# Mutating a nanobody against a Bacillaceae GNAT acetyltransferase

The target was a GNAT family N-acetyltransferase from Bacillaceae, possibly a single domain of the protein.

Target sequence: MELTIRYQVINRFPTSDEYVRLCSSVGWNNMNFSVAEKAIRQSIYATVVSYGDEIIGMARIVGDGAMYFYIQDFVVHPLHQGKGVGKMLMNQLLSYLKEHAPTQAFIGLFATEAGSHLYKQFGFKPPGDMNGMFRLTPIES

The site combined a helix carrying Asp17, Val20, Arg21, Ser24 and Ser25, strand residues including Glu54 and Ile56, and loops bearing Asn29, Phe33 and His77 through His80.

Starting nanobody: QVQLVESGGGLVQAGGSLRLSCAASGSDVSKSYTGWYRQAPGKQRELVAAIWKSGITEYADSVKGRFTLSRDNAKNTVYLQMNSLKPEDTAVYYCNVVDSNSYWGQGTQVTVSS

Folding the sequences together gives this model.
């Protein structure tokens, strides 16, 4: 009997190899993959999406588990984009936050232009009178 | 040290065929994910075909039925057979091999003339 292959959301952390593959597939080549195992292990929550035996999507939450929750590494493999996987990931993240985050907890992310439409559908707002700012290590004078 | 060398690009008329090669050293393609990407002038790099560690192949809709991935483990090489080429396939093609790290080739130019 032949079964139809479907997308399945799985409540687990990506492995190091899955993480590197998915980041690389979307062109994130400047990431320090030598610390990926530690980074994944420090996540508050993470979820993956499977297609058959392959993991083709992921997202994770980092923060203090109380006041601040940052969505990071929200990735869908390019050959699986435009097929509703992003919505599946976001639904799973918000389901977790709905159950575990205290009232009025801050949920943040940095959005690409392409991803911004999805996040707005899920109630994320661009900053009003604030800006997102970033800096990379090492800290030099 | 992992090195990837793409070859097999060139100029071809619409409807023609080319076979791209990604020869790896320092990484085992039979135990790796390989993606073929292309970048046309003024456009973002896009994934067109992938062969997973399991050997399963997947293709972008724009190339499905025309492009075929295969691996030759003895030569540690991944091939992209491109048939029925169209002017829209004109781009620099890159291979990406991923195990615990991610490696990229320098690219090979494919030009499809009308």
């Amino acid at each position: 009997m032949e079964l139809t292959i479907r997308y399945q959301v799985i409540n687990r952390f990506p492995t190091s190899d899955e993480y590197v593959r998915l980041c690389s597939s979307v062109g994130w080549n400047n990431m320090n993959f030598s610390v990926a195992e530690k980074a994944i292990r420090q996540s508050i929550y993470a979820t993956v999406v499977s297609y058959g035996d392959e993991i083709i999507g992921m997202a994770r939450i980092v923060g203090d588990g109380a006041m601040y929750f940052y969505i990071q590494d929200f990735v869908v493999h390019p050959l699986h984009q435009g097929k509703g996987v992003g919505k599946m990931l976001m639904n799973q993240l918000l389901s977790y936050l709905k159950e575990h985050a205290p009232t009025q907890a801050f949920i943040g992310l940095f959005a690409t232009e392409a991803g911004s439409h999805l996040y707005k559908q899920f109630g994320f707002k661009p900053p009003g009178d604030m800006n997102g700012m970033f800096r990379l290590t090492p800290i030099e004078s | 040290q992992v090195q990837l060398v793409e070859s097999g690009g060139g100029l071809v008329q619409a409807g023609g065929s080319l076979r791209l090669s990604c020869a790896a050293s320092g990484s085992d393609v039979s135990k790796s994910y390989t993606g073929w990407y292309r970048q046309a002038p003024g456009k973002q790099r896009e994934l067109v075909a992938a062969i997973w560690k399991s050997g399963i192949t997947e293709y972008a809709d724009s190339v499905k039925g025309r492009f075929t991935l295969s691996r030759d483990n003895a030569k540690n090489t991944v091939y992209l057979q491109m048939n029925s080429l169209k002017p829209e396939d004109t781009a620099v093609y890159y291979c990406n091999v991923v195990d615990s790290n991610s490696y990229w080739g320098q690219g090979t130019q494919v030009t499809v003339s009308s």

Residues are numbered sequentially along each chain, without an antibody numbering scheme. All structures and effects on binding described here were computed, and none was measured.

## Step 1: p.Val98Asn

Val98, in the nanobody's CDR3, lay against Val20 and Arg21 of the target helix. With asparagine there, the design ranked far lower than the starting baseline and could not be placed reliably on the target. A polar amide was probably a poor partner for a valine and the aliphatic stem of an arginine.

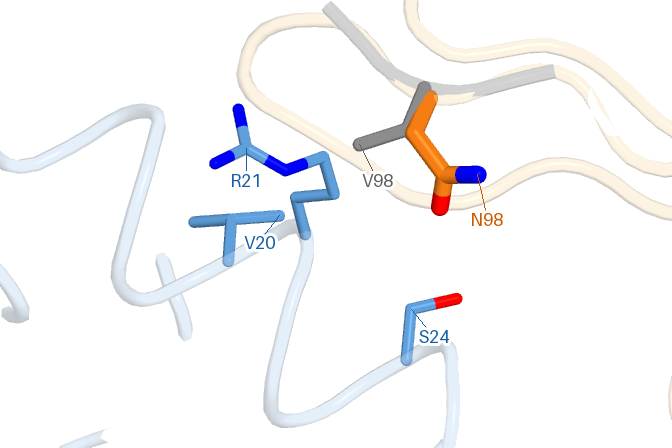
The p.Val98Asn mutation, with the old side chain in gray, the new one in orange and target Val20, Arg21 and Ser24 in blue. These views use one predicted model apiece and draw its polar contacts as dashes; the description keeps to bonds found in a majority of the models.

## Step 2: p.Tyr33Gly and p.Ser100Arg

Tyr33 in CDR1 rested on target Arg21 and His77 and hydrogen-bonded to the histidine, while Ser100 in CDR3 only grazed target Asp17 and Val20. The pair of mutations was predicted to weaken binding greatly. No dependable binding mode emerged. Losing the whole tyrosine side chain seemed the likelier cause, although the arginine was never tested alone.

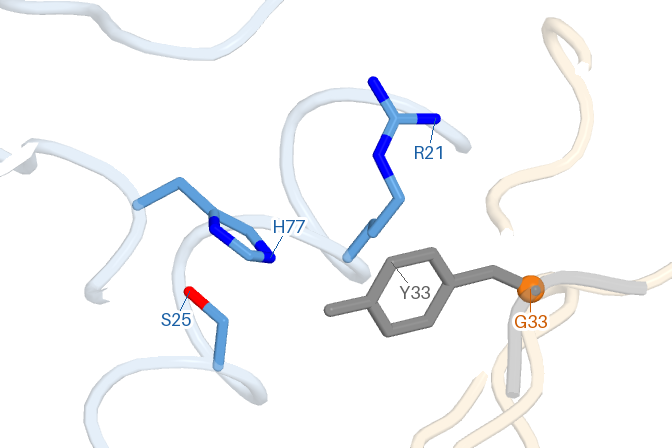
The p.Tyr33Gly mutation beside target Arg21, Ser25 and His77.

## Step 3: p.Tyr33Phe and p.Glu58Asp

This step removed the hydroxyl from Tyr33, the partner of target His77, and shortened CDR2's Glu58, which leaned on target His80 and hydrogen-bonded to it. The variant was predicted to bind far worse, and its position was uncertain. Both changes were conservative, but hydrogen bonds need the appropriate group at the appropriate distance, and either could have broken one.

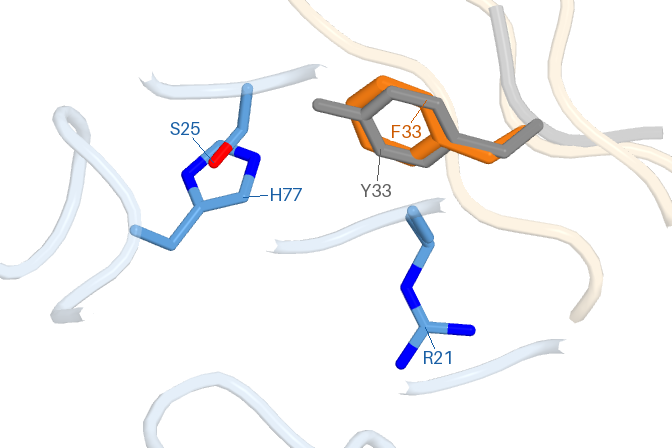
The p.Tyr33Phe mutation with target Arg21, Ser25 and His77.

## Step 4: p.Tyr33Val and p.Asn96Tyr

Valine replaced the ring lying on target Arg21 and His77, and tyrosine replaced CDR3's Asn96, which hydrogen-bonded to target Ser24. Together they were expected to hurt badly. With no trustworthy complex to inspect, I could only suspect a gap at position 33, crowding against the helix at position 96, or both.

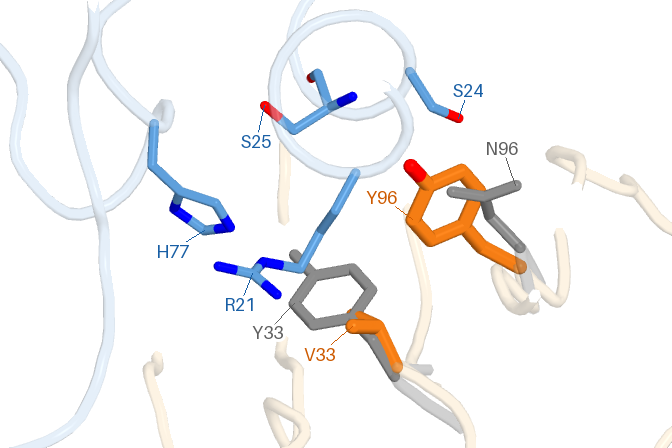
The p.Tyr33Val and p.Asn96Tyr mutations near target Arg21, Ser24, Ser25 and His77.

## Step 5: p.Ala50Gln and p.Val98Gln

Ala50 in CDR2 brushed target His77 and Leu79, and Val98 covered target Val20 and Arg21. Glutamine at both positions was predicted to diminish binding sharply, leaving no well-defined complex. As in step 1, an amide at position 98 may have spoiled a nonpolar contact, though extra bulk at position 50 could also have contributed.

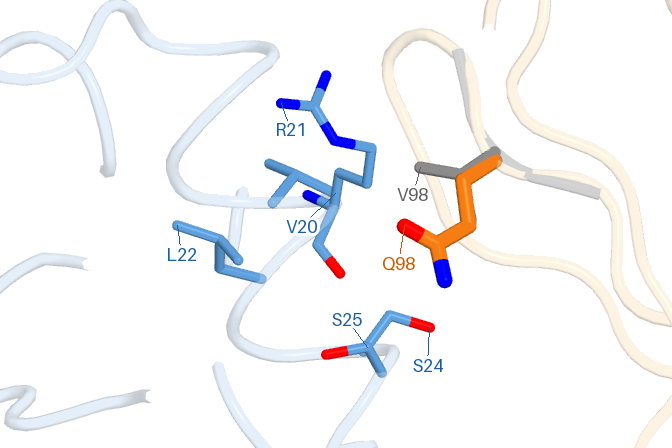
The p.Val98Gln mutation against target Val20, Arg21 and their neighbours.

## Step 6: p.Glu58Trp and p.Asn101Phe

Aromatic residues replaced Glu58, the hydrogen-bond partner of target His80, and CDR3's Asn101, which had marginal contact with target Val20. This design ranked far below the baseline, which was still the starting nanobody. Its contacts could not be assigned. Tryptophan could not accept a hydrogen bond as the carboxylate could, which offered a plausible explanation, but the phenylalanine's share was unknown.

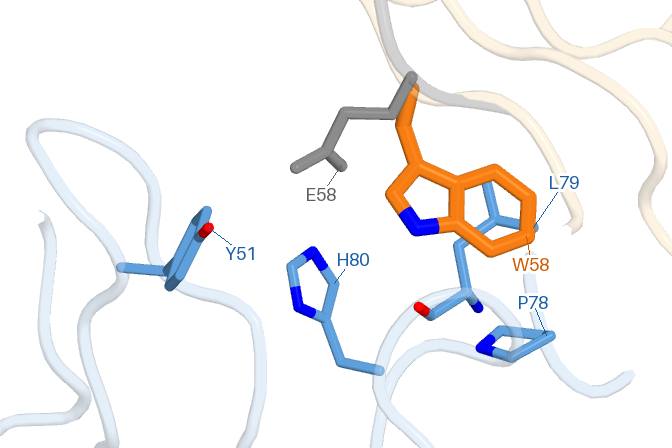
The p.Glu58Trp mutation near target Tyr51, Pro78, Leu79 and His80.

## Step 7: p.Ser32Thr and p.Lys53Pro

Neither Ser32 in CDR1 nor Lys53 in CDR2 made a persistent contact with the target. The double mutant was predicted to bind far better and became the baseline, so both mutations were carried forward.

Pro53 now sat against target Arg21, while Thr32 still made no lasting contact. Proline may have stiffened CDR2 and supplied a nonpolar surface, and removing lysine may have eased repulsion from the arginine. Threonine could have helped indirectly by shaping CDR1, so the gain belonged to the pair.

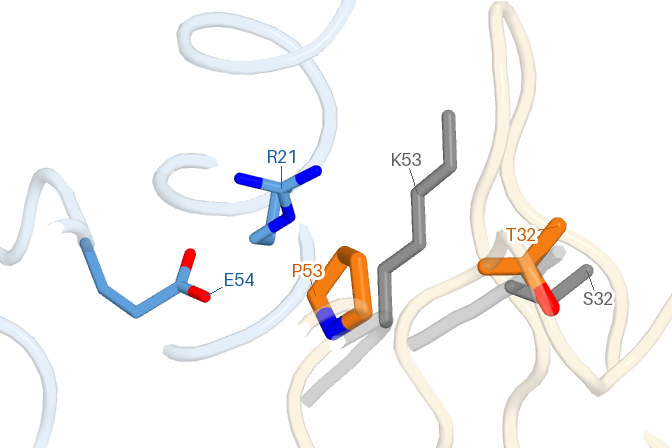
The p.Lys53Pro and p.Ser32Thr mutations with target Arg21 and Glu54.

## Step 8: p.Tyr33Leu and p.Ser102Asn

In the new baseline, Tyr33 still engaged target Arg21 and His77, and CDR3's Ser102 hydrogen-bonded to target Ser24 while resting on target Phe33. Mutating both was predicted to weaken binding severely, and no reliable orientation was found. Leucine kept hydrophobic bulk but lacked the flat ring and hydroxyl, while asparagine may have been too large for the serine's place.

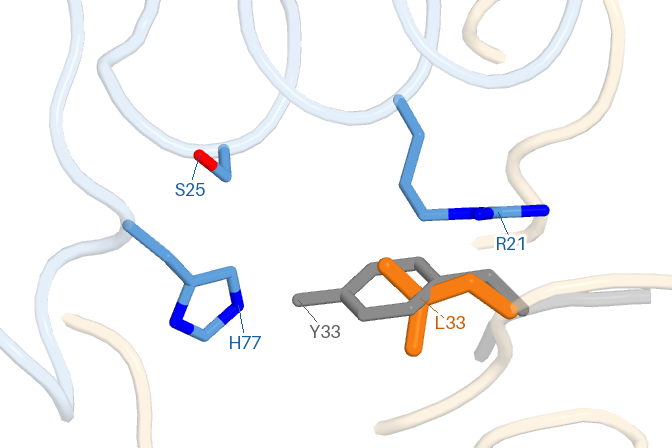
The p.Tyr33Leu mutation facing target Arg21, Ser25 and His77.

## Step 9: p.Ser102Asp

Here Ser102, next to target Ser24 and Phe33, was changed alone. Aspartate was expected to hurt a great deal. Although the resulting complex was too uncertain to read, this step showed that the position mattered in its own right. A larger, charged group probably fitted poorly beside the phenyl ring and was costly to strip of water.

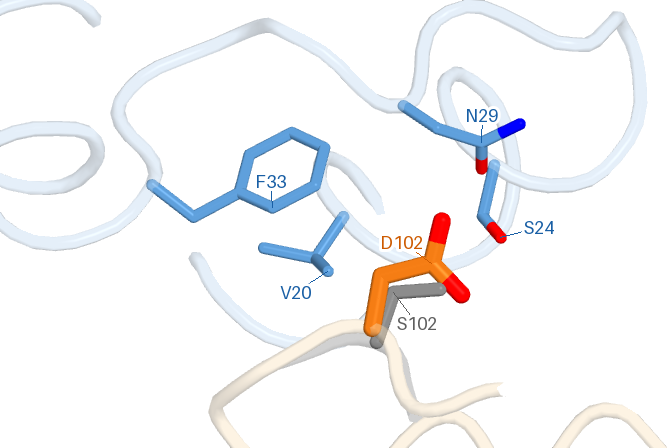
The p.Ser102Asp mutation among target Val20, Ser24, Asn29 and Phe33.

## Step 10: p.Ser54Arg and p.Tyr59Ile

In CDR2, Ser54 made hydrogen bonds to target Glu54, including through backbone, and Tyr59 skimmed target Leu79. The variant ranked lower than the baseline. Arg54 lay against target Asp53 and formed a salt bridge with it, but the bonds to Glu54 were gone; Ile59 kept a faint contact with Leu79. The new ion pair apparently did not repay what the two substitutions gave up.

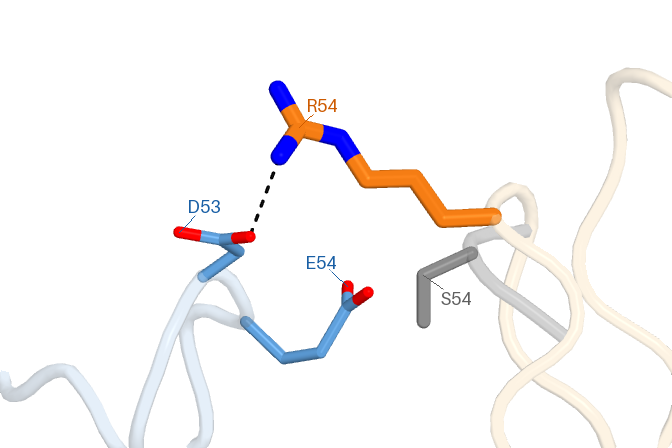
The p.Ser54Arg mutation beside target Asp53 and Glu54.

## Step 11: p.Trp52Ile and p.Asn101Ile

Trp52 in CDR2 spanned target Arg21, Glu54, Ile56 and His77, whereas Asn101 only brushed target Val20 and Phe33. With isoleucine at both, the nanobody was predicted to bind much worse and had no convincing placement. The indole had linked helix, strand and loop, and a smaller branched side chain probably could not, though its effect was not isolated.

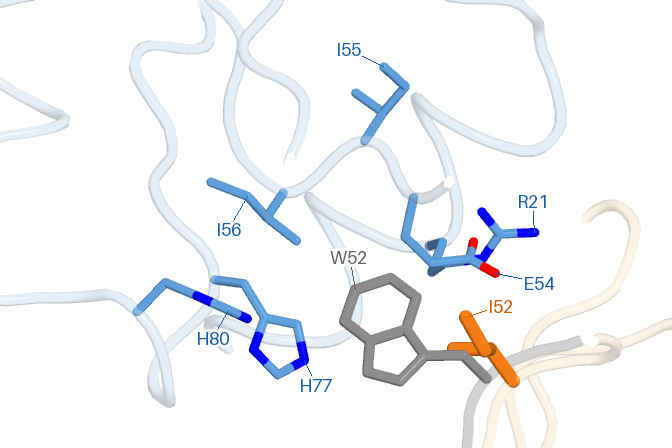
The p.Trp52Ile mutation amid target Arg21, Glu54, Ile56 and His77.

## Step 12: p.Tyr33Ser and p.Trp52Asp

Small polar residues replaced Tyr33 and Trp52, the aromatics that shared target Arg21 and His77. The combination was predicted to diminish binding heavily, and the binding geometry was unresolved. Much of the central packing was presumably lost, and Asp52 may also have been repelled by target Glu54.

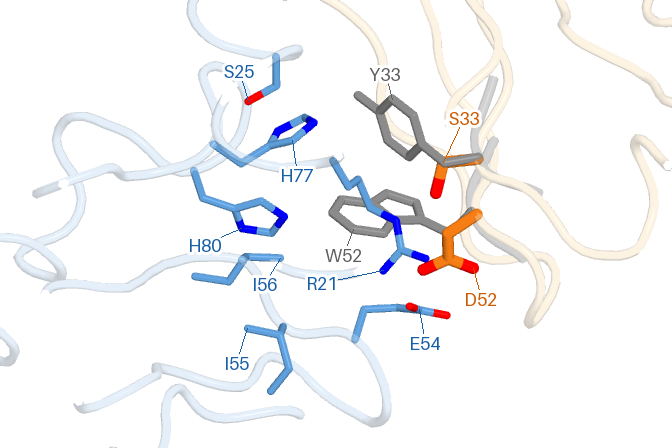
The p.Trp52Asp and p.Tyr33Ser mutations with target Arg21, Glu54, Ile56 and His77.

## Step 13: p.Ser54Arg and p.Tyr59Asp

Arginine again replaced Ser54, the partner of target Glu54, this time with aspartate replacing Tyr59 at the edge of target Leu79. The design was predicted to bind worse than the baseline. Arg54 once more traded Glu54 for a salt bridge to target Asp53, and Asp59 stayed in light contact with Leu79. The resemblance to step 10 pointed toward the arginine, although both variants also lacked Tyr59.

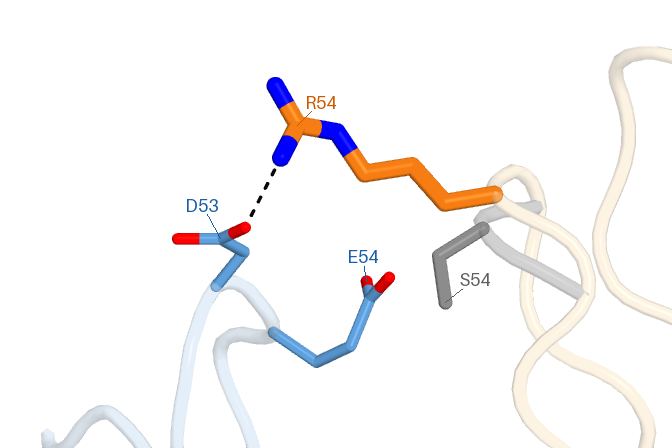
The p.Ser54Arg mutation with target Asp53 and Glu54.

## Step 14: p.Ala50His and p.Asp99Arg

Both original residues made only glancing contacts, Ala50 with target His77 and Leu79, and CDR3's Asp99 with target Asp17 and Val20. The mutant ranked far lower, with no credible arrangement on the target. Such light contacts did not explain so large a loss. Position 50 may have lacked room, consistent with step 5, or the charge reversal may have disturbed CDR3.

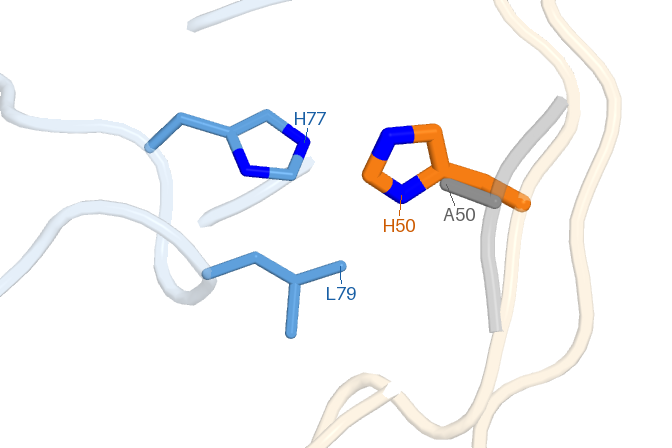
The p.Ala50His mutation next to target His77 and Leu79.

## Step 15: p.Ile56Arg

The nanobody's own Ile56, in CDR2, had no sustained contact with the target. Arginine there was predicted to strengthen binding, and the mutation was kept. Arg56 just reached target Ile5, Tyr51 and Gly52, too lightly to account clearly for the gain. A flexible, charged side chain may simply have suited this rim position better than a hydrophobic one.

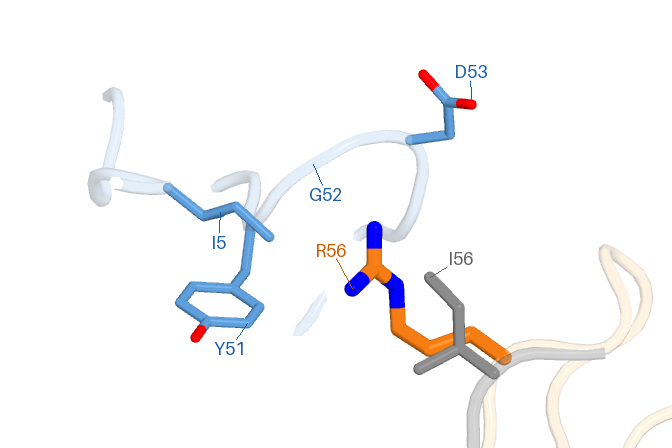
The p.Ile56Arg mutation near target Ile5, Tyr51, Gly52 and Asp53.

## The design with p.Ser32Thr, p.Lys53Pro and p.Ile56Arg

The best design carried these three mutations and ranked far higher than the start. Its modelled interface, which was of moderate confidence, retained the original main contacts and added those of Pro53 with target Arg21 and Ser102 with target Phe33.

Final nanobody: QVQLVESGGGLVQAGGSLRLSCAASGSDVSKTYTGWYRQAPGKQRELVAAIWPSGRTEYADSVKGRFTLSRDNAKNTVYLQMNSLKPEDTAVYYCNVVDSNSYWGQGTQVTVSS

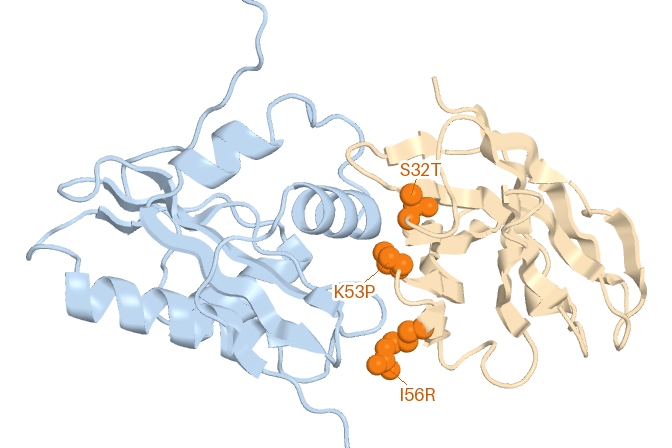
The whole final complex, with the target in pale blue, the nanobody in pale orange and the side chains that differ from the start as orange spheres.

## What this target wants from a binder

The predictions favored an aromatic centre, with nanobody Tyr33 and Trp52 against target Arg21 and His77, and nonpolar Val98 on target Val20 and Arg21. Around it they favored keeping the hydrogen bonds from Ser54 to target Glu54, Glu58 to target His80, and Asn96 and a small, neutral Ser102 to target Ser24. Of these positions, only 98 and 102 were tested alone. The framework also contributed, through Tyr37 at the backbone of target Ser25, Leu47 on target Pro78 and Leu79, and Trp104 at target Asn29, none of which was varied.

The predicted gains came from nanobody positions that began without stable contacts: Thr32 together with Pro53, and Arg56 at the rim. The predictions disfavored designs that trimmed the central aromatics, put an amide at 98 or aspartate at 102, enlarged Ala50, replaced Glu58, or exchanged the hydrogen bonds of Ser54 for an arginine salt bridge.